The target was a DUF4878 domain-containing protein from Chryseobacterium, or possibly one domain of it. The site centred on a lysine-rich loop and the helix that follows it, with neighbouring strands and loops around the edge. The binder was a nanobody, numbered here sequentially along its chain rather than by an antibody scheme. Nothing was measured: the structures and the binding effects all came from computation.

Target sequence: MIKKLAYNTFLILIVLSFFSCSKKENKFDNPIFSFFHELNDKNVDSFMKSYYSEKPDYVLSQYRIVLNQLKNSDITITDYNHYEGEKINIDGDTKNIFIISHDQEIITSVKVEDKKVKYLLSINKGKELIGWL

Starting nanobody: QVQLVESGGGLVQAGGSLRLSCAASGSISNIYVMGWYRQAPGKERELVAAIDFLDITKYADSVKGRFTISRDNAKNTVYLQMNSLKPEDTAVYYCNFESRTTIGKNDPVYDYWGKGTPVTVSS

This is the structural model for those sequences.
Amino acid sequence: MIKKLAYNTFLILIVLSFFSCSKKENKFDNPIFSFFHELNDKNVDSFMKSYYSEKPDYVLSQYRIVLNQLKNSDITITDYNHYEGEKINIDGDTKNIFIISHDQEIITSVKVEDKKVKYLLSINKGKELIGWL
Amino acid sequence: QVQLVESGGGLVQAGGSLRLSCAASGSISNIYVMGWYRQAPGKERELVAAIDFLDITKYADSVKGRFTISRDNAKNTVYLQMNSLKPEDTAVYYCNFESRTTIGKNDPVYDYWGKGTPVTVSS
Repeated sequence: MIKKLAYNTFLILIVLSFFSCSKKENKFDNPIFSFFHELNDKNVDSFMKSYYSEKPDYVLSQYRIVLNQLKNSDITITDYNHYEGEKINIDGDTKNIFIISHDQEIITSVKVEDKKVKYLLSINKGKELIGWL
Repeated sequence: QVQLVESGGGLVQAGGSLRLSCAASGSISNIYVMGWYRQAPGKERELVAAIDFLDITKYADSVKGRFTISRDNAKNTVYLQMNSLKPEDTAVYYCNFESRTTIGKNDPVYDYWGKGTPVTVSS
């Protein structure tokens, strides 16, 4: 009985290890993964000026605060439609909107457009989204 | 323990169509990639199609133009529409969900696999 149980456990572990070792990670040209890879590799000011070169300085000042929170941090990215905690209310299209959190505390909401993290901060009136910075 | 459940496989004549479905039985947080793999007898498992959380897709060259992957974000469900089936498409088809808990550290990828659904394409 003990030898049968150990053998079956060993076979299960071998199969699981084989799947983990033999499967290559699916790498997509995903702008969110590219964003974090670049943010973590660069000085924040250098990253911000290259990635957000089209944004005015008053937006960049706000962005710097959030980027410093995100850089090299343990964060979770959740599709807005699947986030179950308290969140901003969006009346309209929620596609490509994501909530970035740390330990279930929201850091920011972002919107992906034009193959980049185009908007790093929402503009809210109370709990209602009224625009993006 | 979360289970992935495939459906929609079976026997079909060459030139026919099948639609595979795969859903998680429980909650999986932060599913970043959903995919379909296949394994024919005596061959290694190969990627067929994958779709990420931004709906960016990848296809094996052998199925491009014939197969379409899609997902239902609200239901954590992935689909594979297989058209113009060939005998060479005969295999066991497996769904796979990739999950990540964090970004910016050791971004671990956790894999969930279905038990597979057989597809047989007769000539």

At the start, the binder's CDR1 and CDR2 gathered around target residues N26 to F33, while CDR3 stretched between K23 and the I75 to I77 segment. Each variant was compared with the parent sequence, meaning the best design up to that point. All changes were in the binder.

When it came to F53->K, I56->V and R100->N together, predicted binding got far worse. No reliable complex emerged. In the parent, CDR2's F53 lay against target N30, I32, F33 and F98, I56 touched F28, and CDR3's R100 formed a salt bridge with E25. A charge on that largely hydrophobic patch may have been costly, but so may the loss of the arginine.

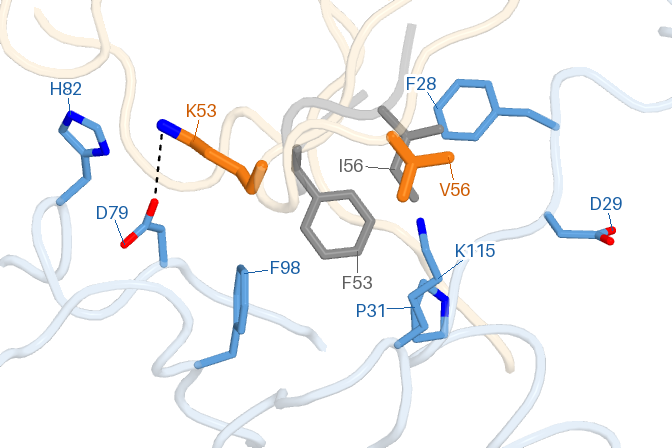
F53->K and I56->V near target F28, P31 and F98, with old side chains in gray, new ones in orange and target residues in blue. In every panel, a dashed line is a polar contact in that particular model; the text goes by what most predictions agree on, which may be fewer bonds.

Introducing Y32->D, D55->P and I103->L also lowered predicted binding sharply, and left the pose uncertain. The changes touched every CDR: Y32 had rested on target F33, D55 had paired with K95, and I103 had sat among F33, F36, I75 and I77. Their separate effects could not be untangled.

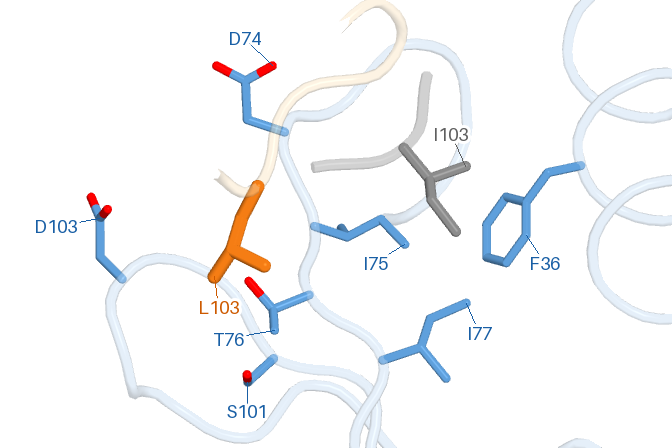
I103->L laid onto the earlier pose, near target F36, I75 and I77.

If I had to sum up the prediction for R100->E, G104->R and P108->K in a word, it would be worse. In CDR3, the new R104 made a salt bridge with target D74, and K108 made no lasting contact. E100, however, lost the bridge to target E25 and most of the contact with F33. Placing an acid near another acid may have outweighed the new pairing.

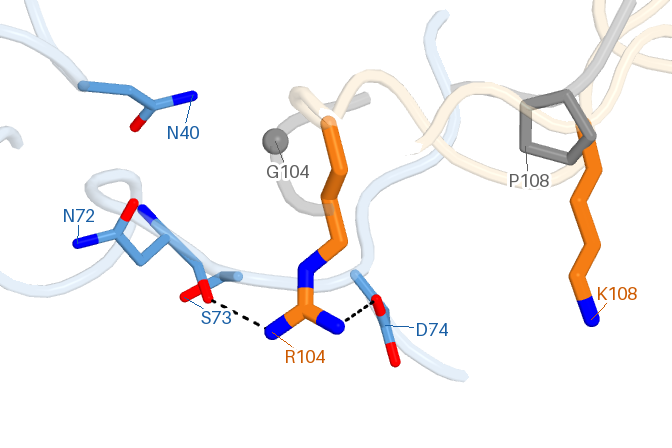
G104->R and P108->K, with target N40, N72, S73 and D74.

I'd call V33->A a winner for predicted binding, and it became the parent sequence. This CDR1 valine had touched target N26 and F28, whereas alanine touched only F28. The contacts alone did not explain the gain, though a smaller side chain may have given the target loop room to settle.

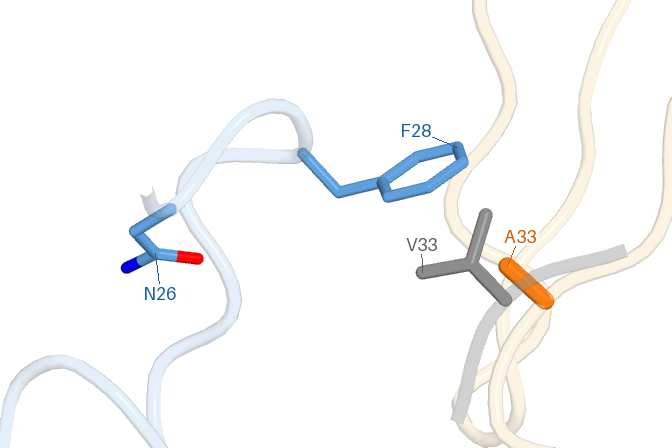
V33->A beside target N26 and F28.

With F53->N, predicted binding stayed about where it was, and the change was not kept. Asparagine gave up the ring's contacts with target I32 and F33, stayed against F98 and formed a hydrogen bond to target N30. It looked like an even trade of hydrophobic surface for a polar bond.

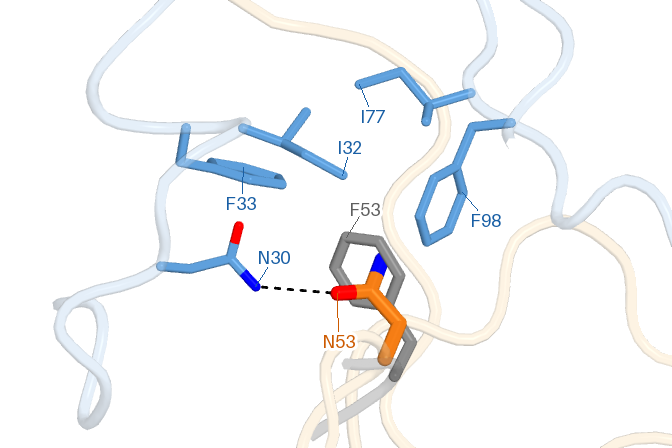
F53->N among target N30, I32, F33 and F98.

Introducing F53->N along with K58->I and T102->S raised predicted binding, and all three were carried forward. N53 again bonded to target N30. In CDR2, I58 lost the lysine's hydrogen bond to the target K27 backbone but still lay against K27 and F28, a reasonable place for a hydrophobic side chain. In CDR3, S102 only grazed target D74, which threonine had touched more fully. Elsewhere, binder Y32 gained a hydrogen bond to target N26. Since F53->N alone had been neutral, the gain seemed to need at least one of its companions.

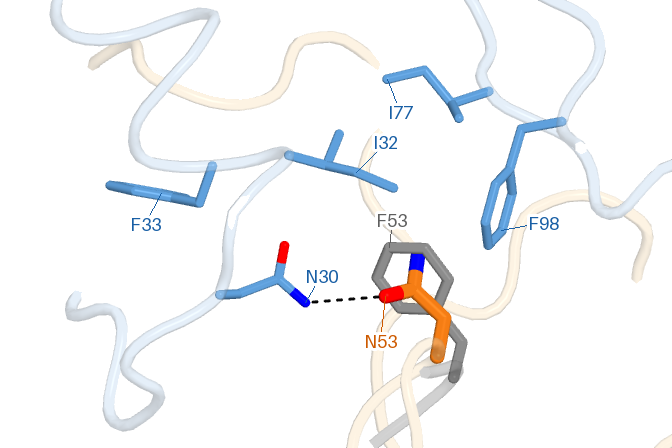
F53->N with target N30, I32, F33, I77 and F98.

In a word, the prediction for D52->F was worse, and by a wide margin. This CDR2 aspartate had lain against target F28 while hydrogen bonding to target N30. With phenylalanine, no dependable pose was found. The ring could not make that bond and was probably too bulky for the space.

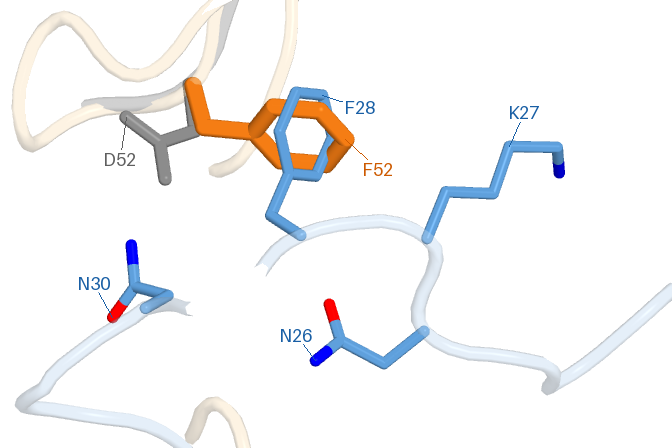
D52->F laid onto the earlier pose, beside target N26, K27, F28 and N30.

I'd call the combination of Y32->H, N53->Q and T101->I a loser for predicted binding. Q53 preserved the contacts with target N30 and F98, and the backbone of I101 in CDR3 bonded to target T76. H32 kept F33 but lost the tyrosine's hold on target N26 and N30, which made it the likeliest cause.

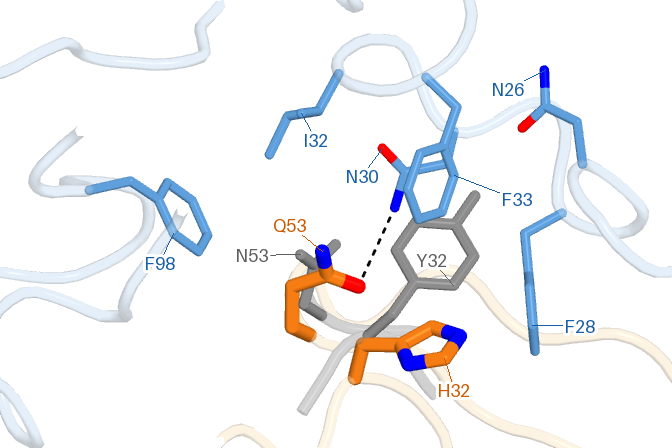
N53->Q and Y32->H near target N26, N30, F33 and F98.

When it came to D52->G, I103->Q and N106->T, modelled binding got far worse. The nanobody adopted a different pose, with G52 and T106 merely brushing other parts of the target. D52's bond to target N30 was gone, and the polar Q103 found no stable partner where isoleucine had met F33 and I77. Either loss could have dislodged the binder.

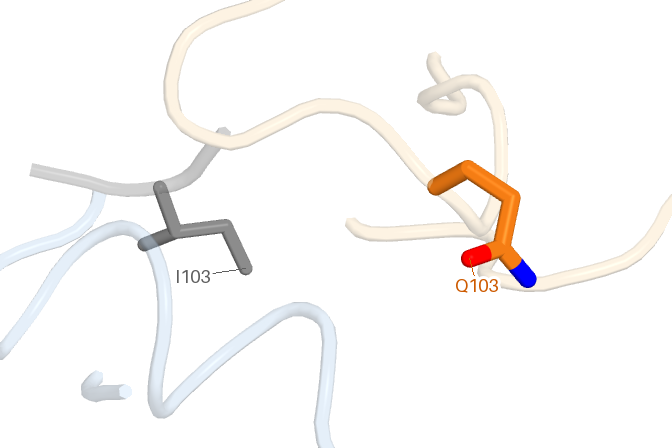
I103->Q with the old binder laid onto the new pose, where no target residue is close enough to be drawn.

Introducing Y32->H by itself lowered predicted binding. Again histidine touched only target F33, losing the hydrogen bond to N26 and the packing against N26 and N30. Histidine can form hydrogen bonds, but its smaller ring apparently could not span this gap.

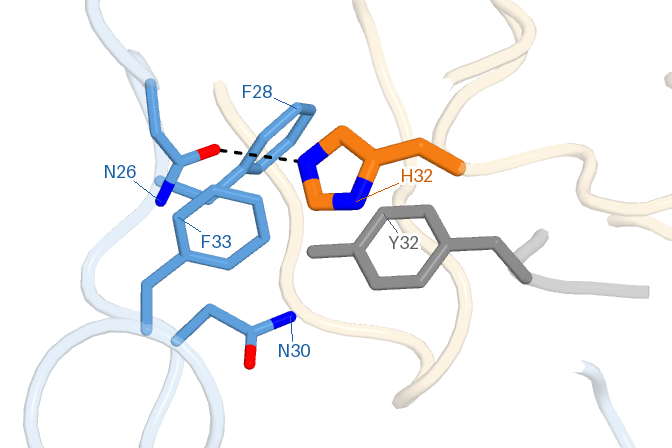
Y32->H with target N26, F28, N30 and F33.

My word for the predicted effect of Y32->W would be neutral. Tryptophan reproduced the hydrogen bond to target N26, kept the packing on N26, N30 and F33, and also reached I32. A large ring with a hydrogen-bond donor seemed a fair substitute, but the extra contact brought no clear benefit, and tyrosine stayed.

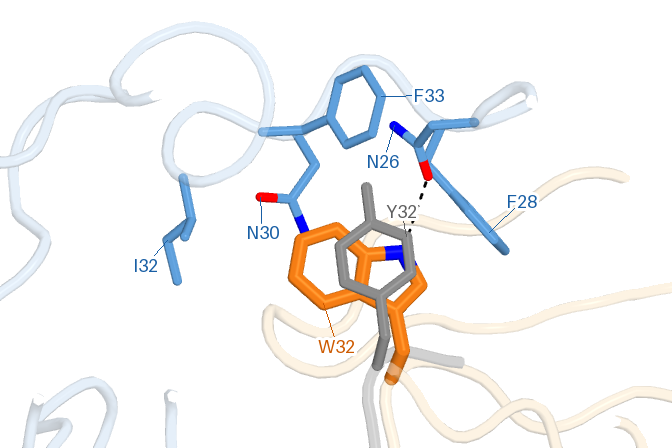
Y32->W among target N26, F28, N30, I32 and F33.

I'd count Y32->F, G104->D and D107->T as a loss for predicted binding. F32 packed well against target N26, F28, N30 and F33, but had no hydroxyl to bond with N26. In CDR3, D104 made no lasting contact and T107 only skimmed target S22, replacing residues that had themselves made little contact. The missing hydroxyl was a plausible cause, though it was not isolated.

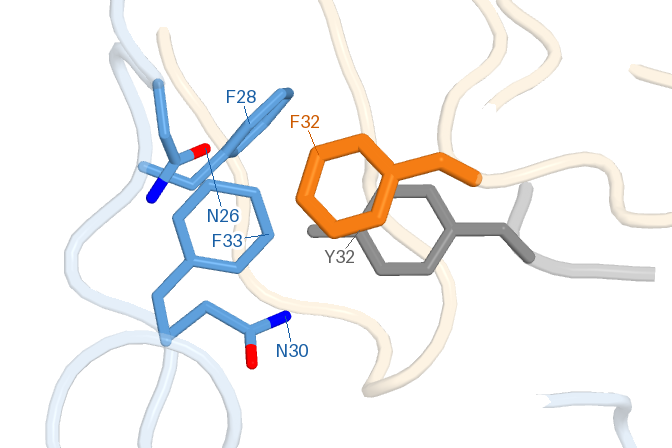
Y32->F with target N26, F28, N30 and F33.

As for Y32->Q, predicted binding got worse. The pose shifted, and glutamine held none of the tyrosine's contacts with target N26, N30 or F33. A flexible polar group evidently could not stand in for the broad, rigid ring.

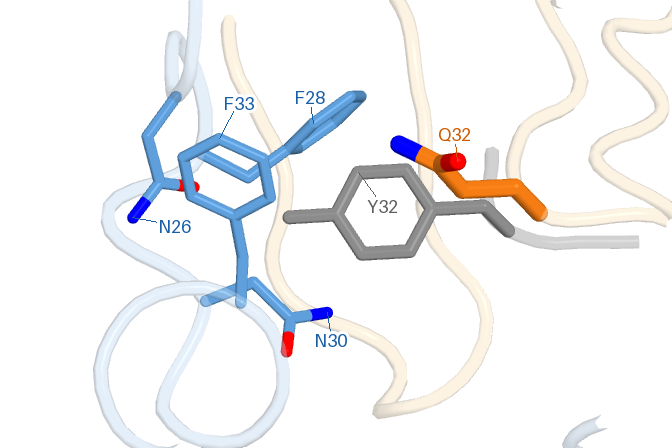
Y32->Q near target N26, F28, N30 and F33.

Introducing Y32->V lowered predicted binding too. Valine touched target F33 but fell short of N26 and N30. Binder T101 and I103 gained backbone hydrogen bonds to target T76 and I75, without making up the difference. Hydrophobic character alone did not seem enough at position 32.

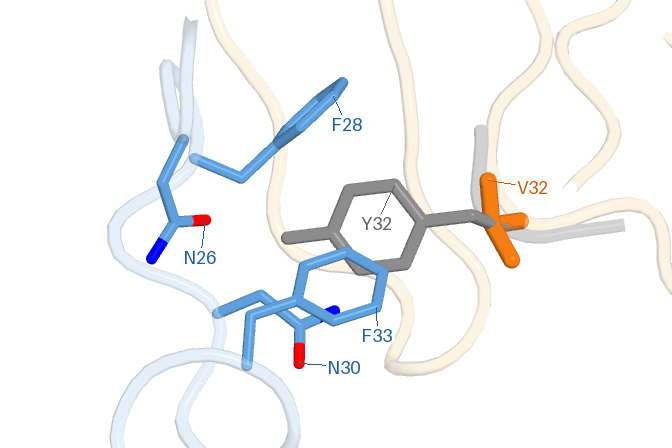
Y32->V with target N26, F28, N30 and F33.

In a word, the prediction for N30->S, P108->K and Y110->D was better, and this variant became the parent sequence. The binder's N30, in CDR1, had rested on target T76, and serine only grazed T76 and I77. CDR3 positions 108 and 110 had no lasting target contact before or after, although binder K105 newly touched target S73. The contacts offered little explanation, and an indirect effect on loop shape or charge was only a guess.

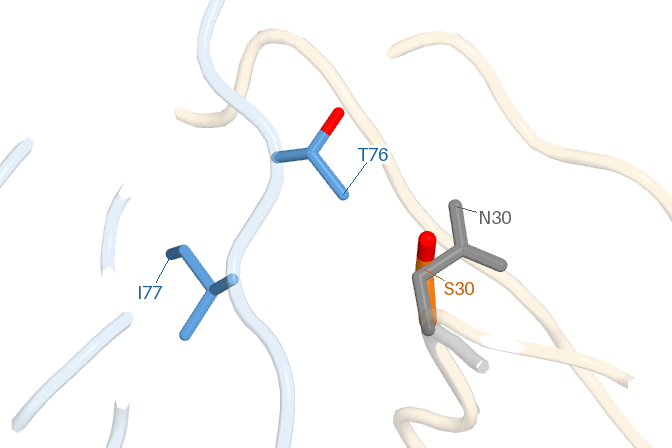
Binder N30->S beside target T76 and I77.

I'd call I103->H, G104->A and D111->Y a heavy loser for predicted binding. In CDR3, H103 kept target F36 and I77 but lost F33. A104 touched target N72 and gave up glycine's backbone bond to N40, while Y111 lost the salt bridge to K24. Binder Y32 also let go of target N26, so the damage was spread across the interface.

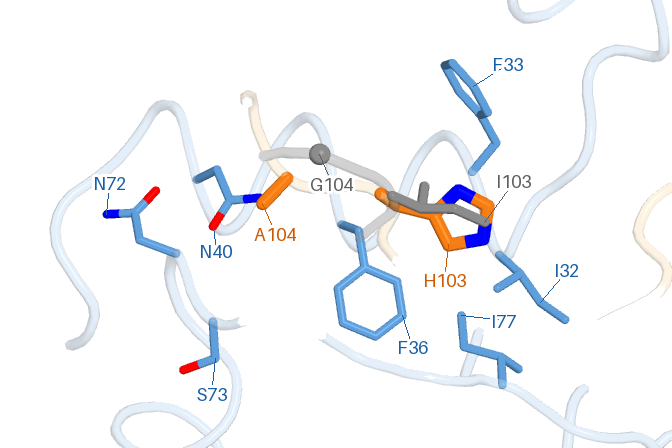
I103->H and G104->A near target F33, F36, N40, N72 and I77.

When it came to N53->R, L54->Q and D111->Y, predicted binding got far worse, with no trustworthy pose. In the parent, CDR2's L54 nestled among target P31, I32, N96, F98 and V112, a mostly hydrophobic setting that seemed ill suited to glutamine. The variant also put a long, charged residue where N53 had bonded to target N30 and removed the acid that paired with K24. Any of these could have contributed.

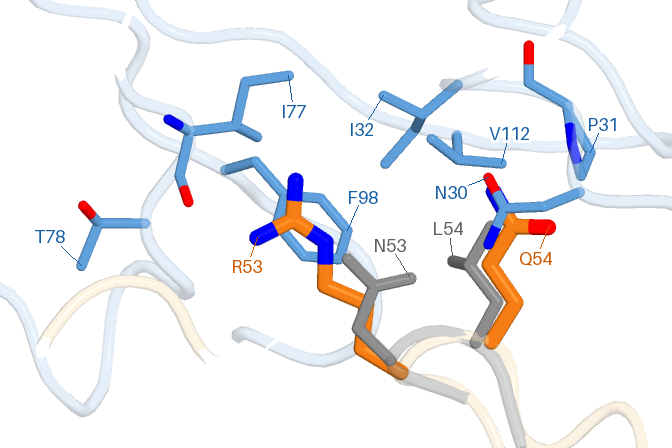
L54->Q and N53->R laid onto the earlier pose, near target N30, P31, I32, F98 and V112.

Introducing N53->F, a return to the starting residue, lowered predicted binding greatly. The ring packed on target N30, I32 and F98, but the hydrogen bond to N30 vanished, and binder Y32 lost its contacts with both N26 and N30. The opposite swap had been neutral in an earlier parent, so the value of asparagine apparently depended on the changes made since, perhaps because it now let Y32 sit against N26.

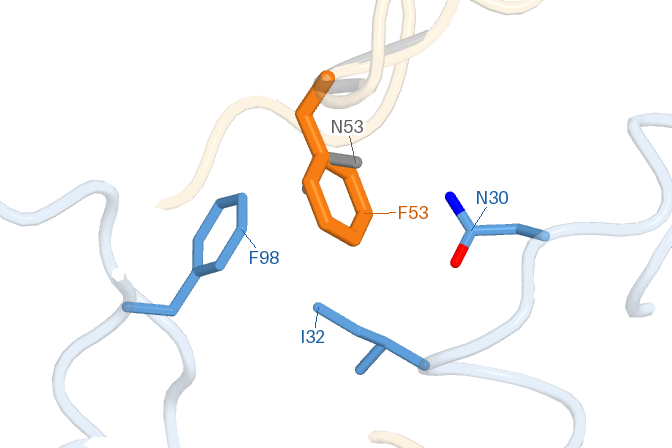
N53->F with the old binder laid onto the new pose, beside target N30, I32 and F98.

The best design overall carried N30->S, V33->A, F53->N, K58->I, T102->S, P108->K and Y110->D. It was predicted to bind far better than the starting nanobody, with a confidently modelled interface.

Final nanobody: QVQLVESGGGLVQAGGSLRLSCAASGSISSIYAMGWYRQAPGKERELVAAIDNLDITIYADSVKGRFTISRDNAKNTVYLQMNSLKPEDTAVYYCNFESRTSIGKNDKVDDYWGKGTPVTVSS

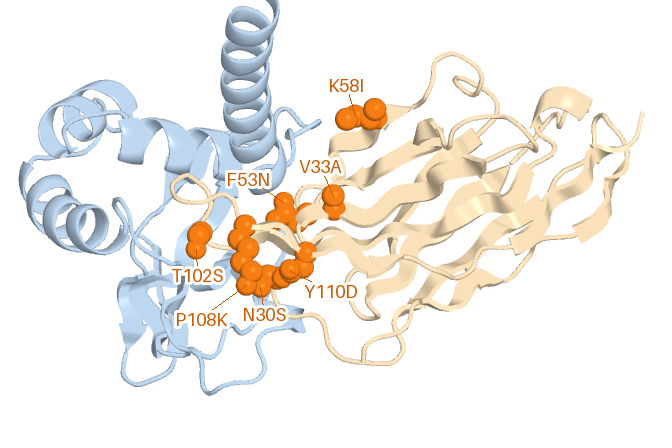
The whole final complex, with the target in pale blue, the binder in pale orange and side chains that differ from the start as orange spheres.

For this target, the predictions favored a close fit around its N26, F28 and N30. Binder position 32 did best with a large aromatic able to hydrogen bond to N26, either tyrosine or tryptophan, and position 33 preferred alanine to valine. Aspartate at 52 and, in the final setting, asparagine at 53 supplied compact hydrogen-bonding partners for target N30.

Around that core, the favored design placed hydrophobic residues on hydrophobic surfaces: binder L54 on target P31, I32, F98 and V112, I56 and I58 on F28, and I103 on F33, F36 and I77. It matched charges as well, pairing binder D55 with target K95, E98 with K24 and K27, D111 with K24, and K105 with D74. These assignments were less certain, since the positions were changed only in groups or not at all.

The predictions argued most directly against a smaller side chain at binder position 32, a bulky ring at 52, or phenylalanine at 53 once the other changes were in place. More tentatively, they argued against polar replacements at 54 and 103, an acid at 100, and giving up the acid at 111.